# Shaping a nanobody against an mRNA interferase

The target, an mRNA interferase from Bacteroidota: MVNKIRQYDIYWISLDPIIGSEMAKIRPCVVVSPNEMNQFLRTVVIIPITSTLKDYPWRINCTISGRNGSVATDQIKAIDTSRIGKKVGMLLTKEIELLKEVIQKMLID

The starting nanobody: QVQLVESGGGLVQAGGSLRLSCGASGTDSILFEMGWYRQASGKQRELVASILMGGAINYADSVKGRFTISRDNAKNTVYLQMNSLKPEDTAVYYCKAIDYIDLDRYDYWGQGTQVTVSS

Predicted starting complex, target first:
């Protein structure tokens, strides 16, 4: 279903292995691209969520189905929508606010 | 209880074609990943092809260009069209599915269907 991918929703996504420190395998990922892009493009921008909690200023703690996770903003990437699976949940308003601040600090400022 | 049932195996001459089907029962949800593995006598089970519910496909190098995987999400059914078959393709072909419920992963296997390619 093409038009069901929404910004700040969390999906199971298949990530190909890439040489280096990037995460491999299937992970919950939050969509961060705007809905205007998500509606028209076959590519979305996502950030993987890891269970490994490291104290990095560019990572945001979140809750997924009652479990702790970490939005690994340093691993932001674009993926083809054919890799997107089932919706798991969505970020909370406070988590979205923190994520926006980190993205601005990391990628813009 | 998810159950996978393969069909379409059999005996075929080299250069021939077969179409495998695998249907899932016991769930109404779309399975995250479906695919085919094979095991030749005396060898380890290996991936042949897989396809995600969103359409992303992975093929083993040995079958690229000859095999085509597809799926019908509404029926939770996966197909493998096998063309230009070679004796090396002789194996038991197993259907596999992977699903996620919340954060838990579930793997399912079929019982397998024999494919024999005579020279």
């Amino acid at each position: 279903m093409v038009n069901k991918i929404r910004q700040y929703d969390i999906y199971w996504i298949s990530l190909d292995p890439i040489i280096g420190s990037e995460m491999a395998k299937i992970r919950p990922c939050v969509v961060v691209s705007p809905n205007e892009m998500n509606q028209f493009l076959r590519t979305v921008v996502i950030i993987p969520i890891t269970s490994t909690l490291k104290d990095y200023p560019w990572r945001i703690n979140c809750t997924i189905s009652g479990r702790n996770g970490s939005v690994a903003t340093d691993q932001i990437k674009a993926i083809d929508t054919s890799r997107i699976g089932k919706k798991v949940g969505m970020l909370l308003t406070k988590e979205i606010e923190l994520l926006k601040e980190v993205i601005q600090k990391m990628l813009i400022d | 209880q998810v159950q996978l049932v393969e069909s379409g195996g059999g005996l075929v001459q080299a250069g021939g074609s077969l179409r495998l089907s695998c249907g899932a029962s016991g769930t109404d949800s779309i399975l995250f990943e479906m695919g085919w593995y094979r095991q030749a006598s005396g060898k380890q089970r290996e991936l042949v092809a897989s396809i995600l519910m969103g359409g992303a496909i992975n093929y083993a190098d040995s079958v690229k260009g000859r095999f085509t995987i597809s799926r019908d999400n509404a029926k939770n059914t996966v197909y493998l069209q096998m063309n230009s078959l070679k004796p090396e393709d002789t194996a038991v072909y197993y259907c596999k599915a992977i699903d996620y419920i919340d954060l838990d992963r579930y793997d399912y296997w079929g019982q397998g269907t024999q494919v024999t390619v005579s020279s």

The site on the target is made mostly of strands and loops. Trp12 and Ile26 offer a hydrophobic surface, Arg67 and Lys86 carry positive charges, and the stretch from Ser82 to Gly85 exposes backbone for packing and hydrogen bonding.

All structures and outcomes here come from computer modelling, not laboratory measurement. Numbering runs sequentially along each chain, without an antibody scheme, and residues below belong to the nanobody unless marked as the target's.

Variant 1. In simulations of the complex, the variant with S29E, F32L and G55V is predicted to bind less favorably than the starting design. Originally, Ser29 hydrogen-bonds to target Lys86, Phe32 rests against target Trp12, Ile26 and Gly85, and Gly55 grazes target Ser82. The variant cannot be placed reliably, and no single change can be blamed.

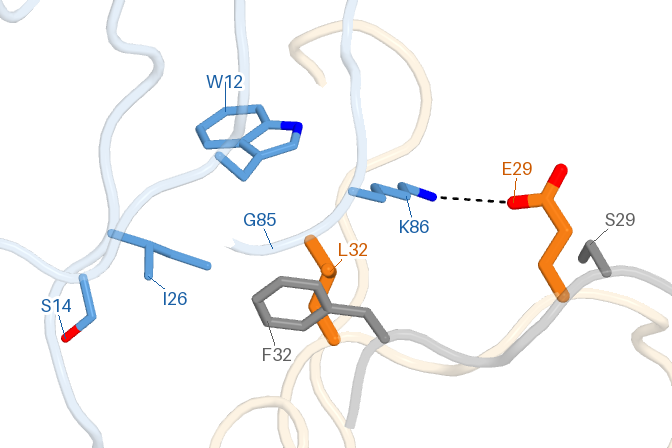
F32L and S29E are shown with old side chains in gray, new ones in orange, and target residues, including Trp12, Ile26 and Lys86, in blue. Each close-up shows one of several predicted models, with close polar atoms joined by dashes; some don't hold up in repeat predictions, and the text doesn't count them.

Variant 2. The model suggests that Y100K leaves affinity lower than before. Tyr100, in CDR3, lies against target Trp12 and Ile26. The lysine's placement is uncertain, but a flexible, charged chain is probably a poor substitute for a ring on this hydrophobic surface.

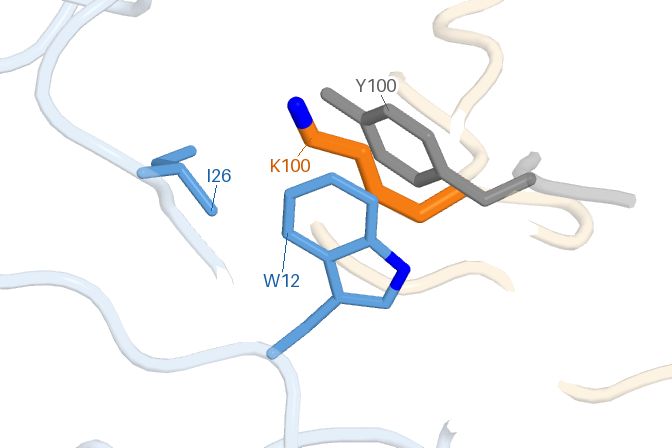
Y100K is shown beside target Trp12 and Ile26.

Variant 3. Together, L52A, Y100F and D104T appear to compromise predicted binding. Beforehand, Leu52 leans on target Arg83, Tyr100 covers the hydrophobic surface, and Asp104 forms a salt bridge with target Arg67. Losing bulk at 52 or charge at 104 could be costly, though there is no dependable pose to check.

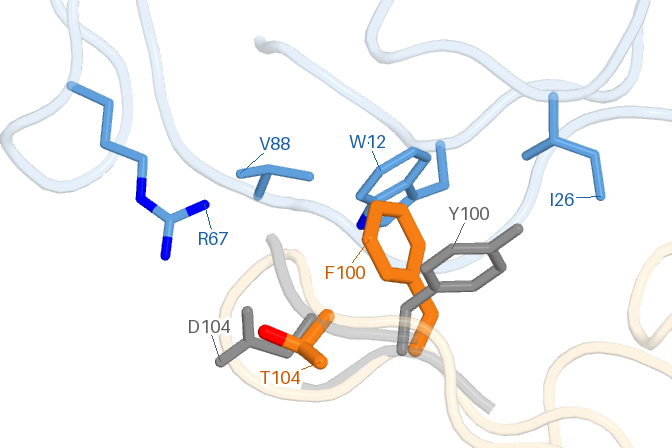
Y100F and D104T are overlaid on the earlier pose, near target Trp12, Ile26 and Arg67.

Variant 4. In simulations, the L103D variant is predicted to bind less favorably than the starting design, still the best design so far. Leu103 sits against target Trp12 and Arg67. Aspartate could in principle pair with the arginine, but the outcome suggests that nonpolar contact is worth more here. The new arrangement is unresolved.

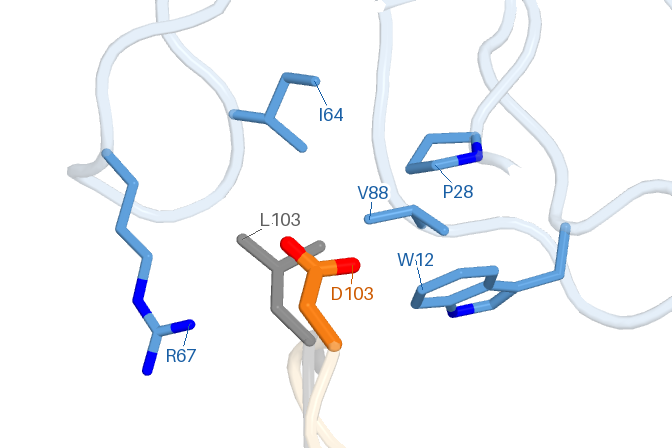
L103D is overlaid on the earlier pose, near target Trp12, Ile64 and Arg67.

Variant 5. The model suggests that D102G raises affinity, and the change is carried forward. Both aspartate and glycine hydrogen-bond to target Trp12 through their backbone, so the contacts do not explain the gain. Glycine may let CDR3 bend with less strain.

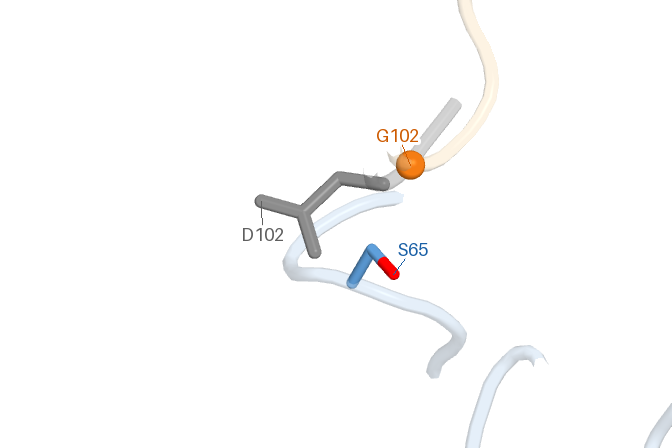
D102G is shown near target Ser65.

Variant 6. Combining S29T, M53R and Y100W appears to compromise predicted binding severely. Before the changes, Ser29 brushes target Lys86, Met53 lies on target Gly85 and Lys86, and Tyr100 meets target Trp12 and Ile26. Arginine might repel the lysine and tryptophan might crowd its neighbors, but the pose is too uncertain to tell.

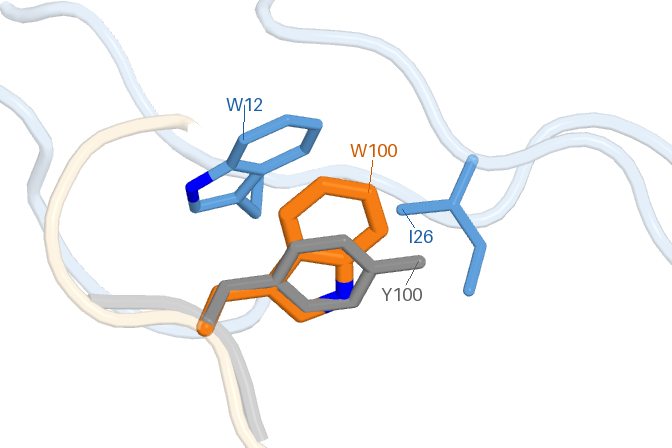
Y100W is overlaid on the earlier pose, beside target Trp12 and Ile26.

Variant 7. In simulations, the E33Y variant is predicted to bind more favorably than the best design so far, so E33Y joins D102G. Glu33, in CDR1, only skims target Ile26, and the tyrosine finds no lasting partner. Elsewhere, Ala56 gains a backbone-to-backbone hydrogen bond with target Ser82, while Phe32 loses contact with target Trp12. The benefit may be indirect, through how the loops settle.

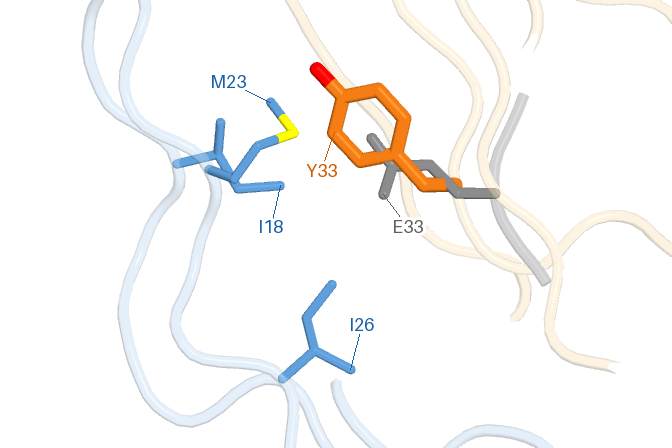
E33Y is shown near target Ile18, Met23 and Ile26.

Variant 8. The model suggests that K96L leaves affinity far lower than before. Neither residue keeps in contact with the target, so the interface offers no explanation. Lys96 sits at the base of CDR3 and may support that loop's shape.

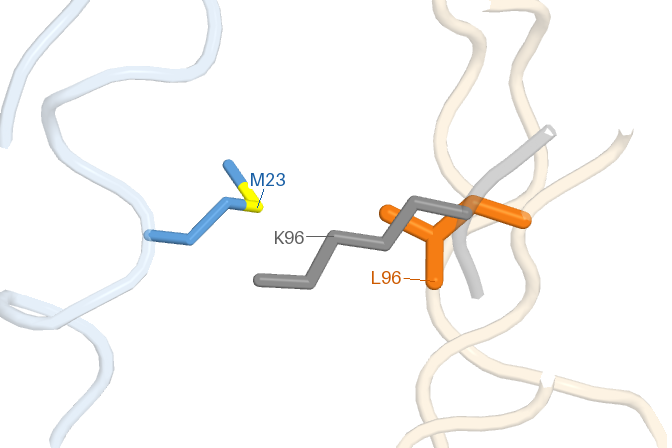
K96L is shown with target Met23.

Variant 9. Together, S50A, A56G and D99Q appear to weaken predicted binding greatly. Ser50 has no stable target contact to lose, but Ala56 nestles against target Ser82 and Arg83, bonding to the serine's backbone, and Asp99 forms a salt bridge with target Lys86. Removing the methyl group or the charge could matter, although the variant has no trustworthy pose.

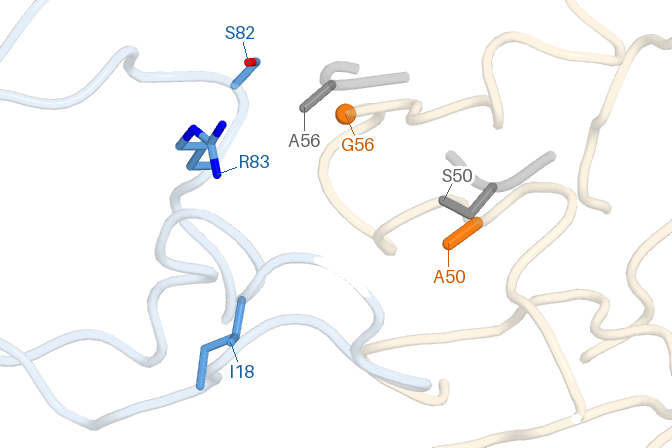
A56G and S50A are shown near target Ile18, Ser82 and Arg83.

Variant 10. In simulations, the N58S variant is predicted to bind about as favorably as the best design so far, and it is not adopted. Asn58, in CDR2, lightly touches target Pro17, Ile18 and Ile19, and serine still grazes the first two. Swapping small polar residues at this fringe seems to matter little.

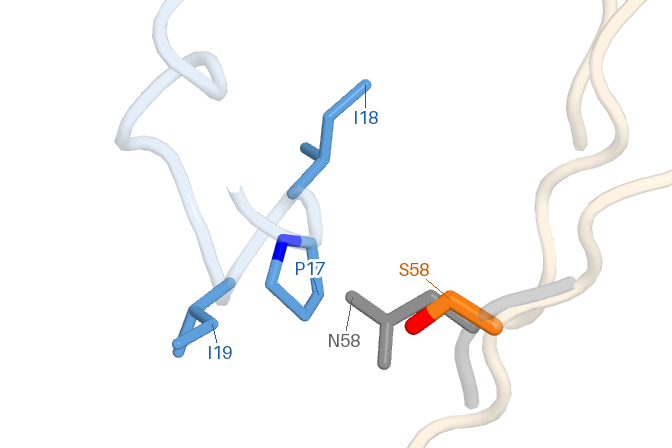
N58S is shown beside target Pro17, Ile18 and Ile19.

Variant 11. The model suggests that M53N lowers affinity. Methionine lies along target Gly85 and Lys86, whereas the shorter, polar asparagine scarcely reaches target Ile84 and Gly85. Asn58 picks up contact with target Pro17, but the hydrogen bonds from Ser29 to target Lys86 and from Ala56 to target Ser82 disappear. Methionine's nonpolar reach probably helps seat the loops.

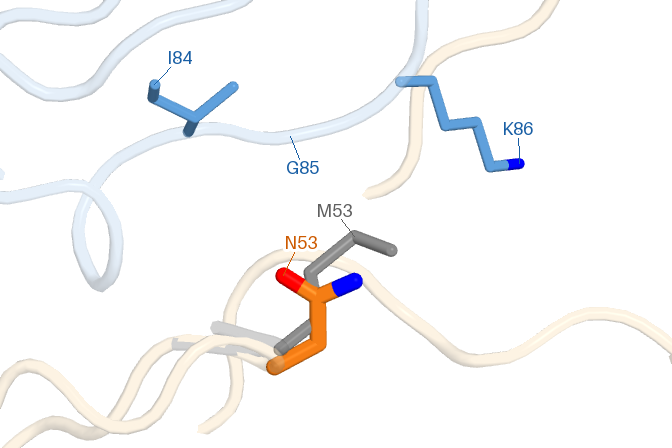
M53N is shown beside target Ile84, Gly85 and Lys86.

Variant 12. Combining Y33F, D99I and Y100A appears to compromise predicted binding. Phe33 now meets target Ile18 and Met23, and Phe32 and Leu103 also gain packing. However, target Lys86 loses its salt bridge to position 99 and its hydrogen bond to Ser29, while Ala100 keeps target Trp12 but gives up Ile26. The added packing apparently cannot cover those losses.

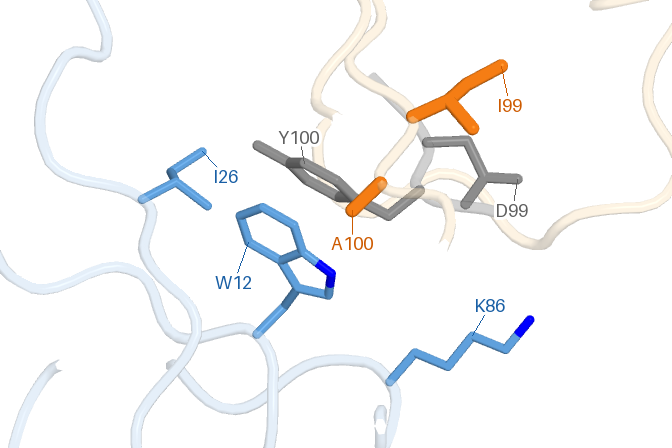
Y100A and D99I are shown with target Trp12, Ile26 and Lys86.

Variant 13. In simulations, the variant with F32Y, N58S and Y100F is predicted to bind more favorably than the best design so far, and all three changes are kept. Tyr32 retains the ring's contact with target Ile26 and Gly85, adds target Ser14, and hydrogen-bonds to the backbone of target Ser14 and Arg83. Ser58 settles against target Ile18 and Ile19, Phe100 stays on target Trp12 and Ile26, and Ala56 loses its bond to target Ser82. The new hydroxyl at 32 is a plausible source of the gain, but no variant isolates it.

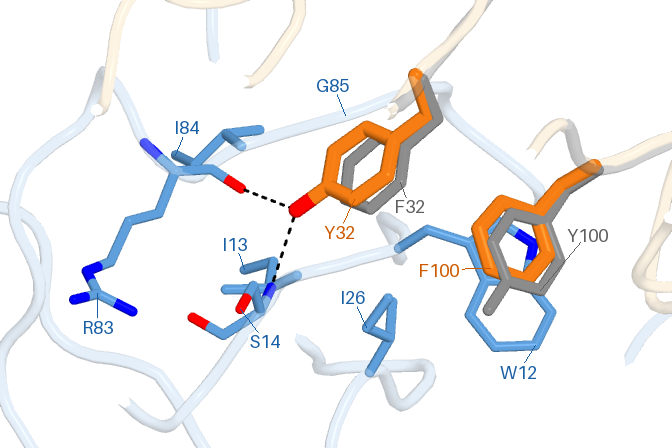
F32Y and Y100F are shown with target Trp12, Ser14, Ile26, Arg83 and Gly85.

Variant 14. The model suggests that G54S leaves affinity lower than before. Glycine only brushes target Ser82, while serine presses against it and hydrogen-bonds to its backbone. Meanwhile, Ser29 loses its bond to target Lys86, Tyr32 its packing on target Ser14, and Met53 its contact with target Gly85. The local gain seems to disturb the wider fit.

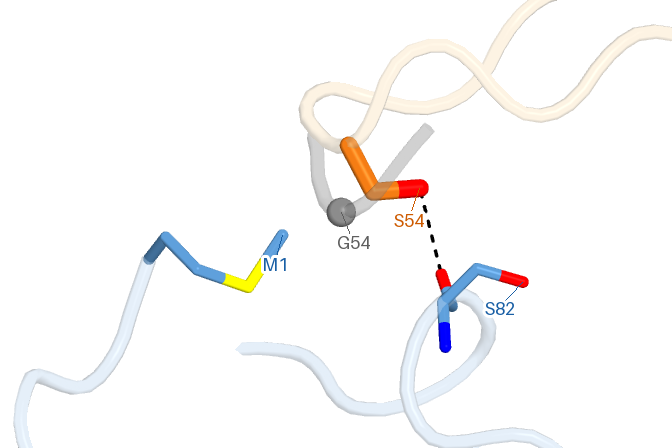
G54S is shown near target Met1 and Ser82.

Variant 15. Together, M53P, Y59F and L103A appear to cut predicted binding sharply. Pro53 loses methionine's contact with target Gly85, and Ala103 trades packing against target Ile64 and Arg67 for a backbone hydrogen bond to that arginine. Position 59 has no persistent contact either way. Lost packing is a likely cause, though the changes cannot be separated.

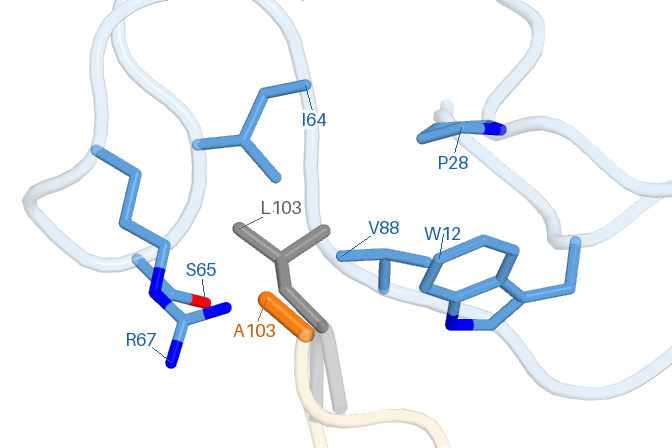
L103A is shown with target Trp12, Ile64 and Arg67.

Variant 16. In simulations, the variant with Y32S, L52Y and M53R is predicted to bind less favorably than the best design so far. Ser32 gives up the tyrosine's contacts and merely grazes target Lys86. Tyr52 partly fills in, extending from target Arg83 to Ser14, Ile26 and Gly85 and bonding to the backbone of target Trp12, while Tyr33 and Gly55 also gain contacts. However, Arg53 puts a positive charge near target Lys86, and Ser29 loses its bond to that lysine. These costs may outweigh the replacement ring.

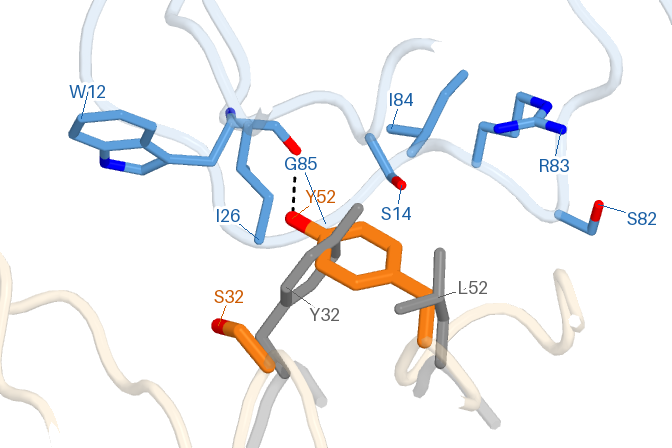
L52Y and Y32S are shown with target Trp12, Ser14, Ile26 and Arg83.

Variant 17. The model suggests that M53D, F100Y and D104E leave affinity far lower. Glu104 preserves the salt bridge with target Arg67, and Tyr100 keeps the ring's packing while adding a backbone hydrogen bond to target Lys86. Asp53 leaves target Gly85 and hardly reaches Ile84, and Tyr32 loses packing against target Ser14. Given M53N, position 53 is the natural suspect, though unproven.

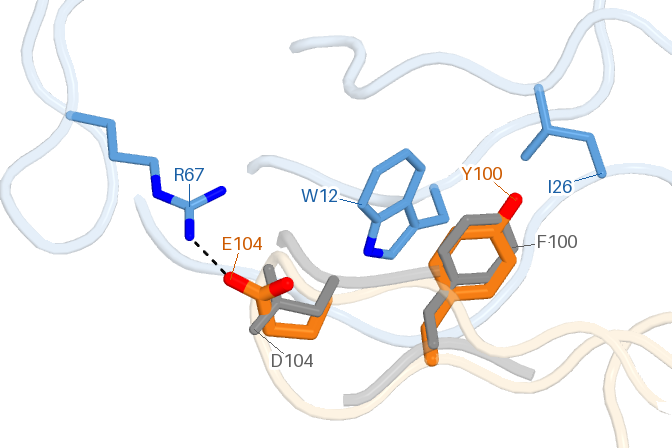
F100Y and D104E are shown with target Trp12, Ile26 and Arg67.

Variant 18. I30F appears to compromise predicted binding. Ile30, in CDR1, hydrogen-bonds through its backbone to target Lys86, which phenylalanine only skims. The larger side chain may shift the backbone out of position.

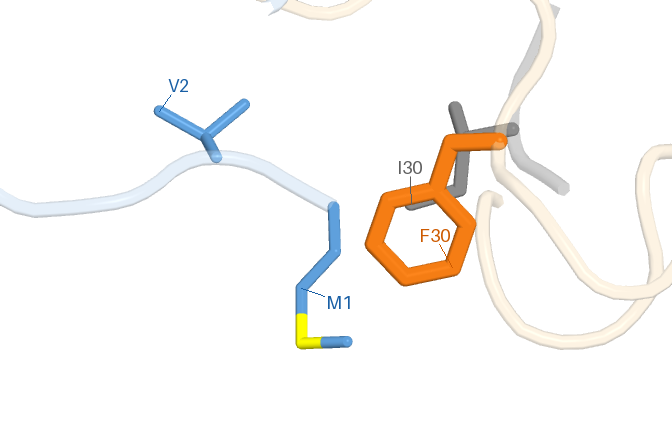
I30F is shown near target Met1 and Val2.

The best design overall is variant 13, carrying F32Y, E33Y, N58S, Y100F and D102G: QVQLVESGGGLVQAGGSLRLSCGASGTDSILYYMGWYRQASGKQRELVASILMGGAISYADSVKGRFTISRDNAKNTVYLQMNSLKPEDTAVYYCKAIDFIGLDRYDYWGQGTQVTVSS

It is predicted to bind far more favorably than the start, with moderate confidence in the modelled interface.

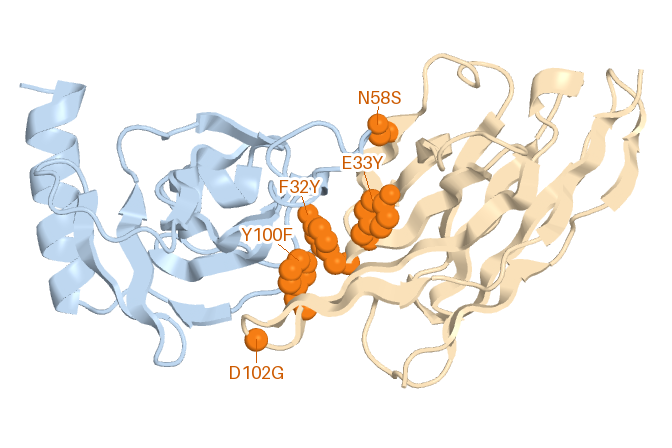
The final complex is shown with the target in pale blue, the nanobody in pale orange, and side chains that differ from the start as orange spheres.

So what does this target want from a binder? The predictions favor aromatic rings on its hydrophobic surface: Phe100 against target Trp12 and Ile26, and Tyr32 against target Ile26 with its hydroxyl in reach of the target's backbone. Nonpolar side chains surround them, with Leu52 on target Arg83, Met53 on target Gly85, and Leu103 on target Ile64 and Arg67.

The favored design also pairs Asp99 with target Lys86 and Asp104 with target Arg67, though neither acid is tested alone, and Ser29 and the Ile30 backbone hydrogen-bond to the same lysine. Glycine at 102 and tyrosine at 33, which finally rests on target Met23, each improve predicted binding as single changes.

The predictions argue against lysine at 100, aspartate at 103, a short polar residue at 53, a bulky ring at 30, serine in place of Gly54, and leucine in place of Lys96. They also caution against accepting a new contact at the expense of established ones, especially around target Lys86.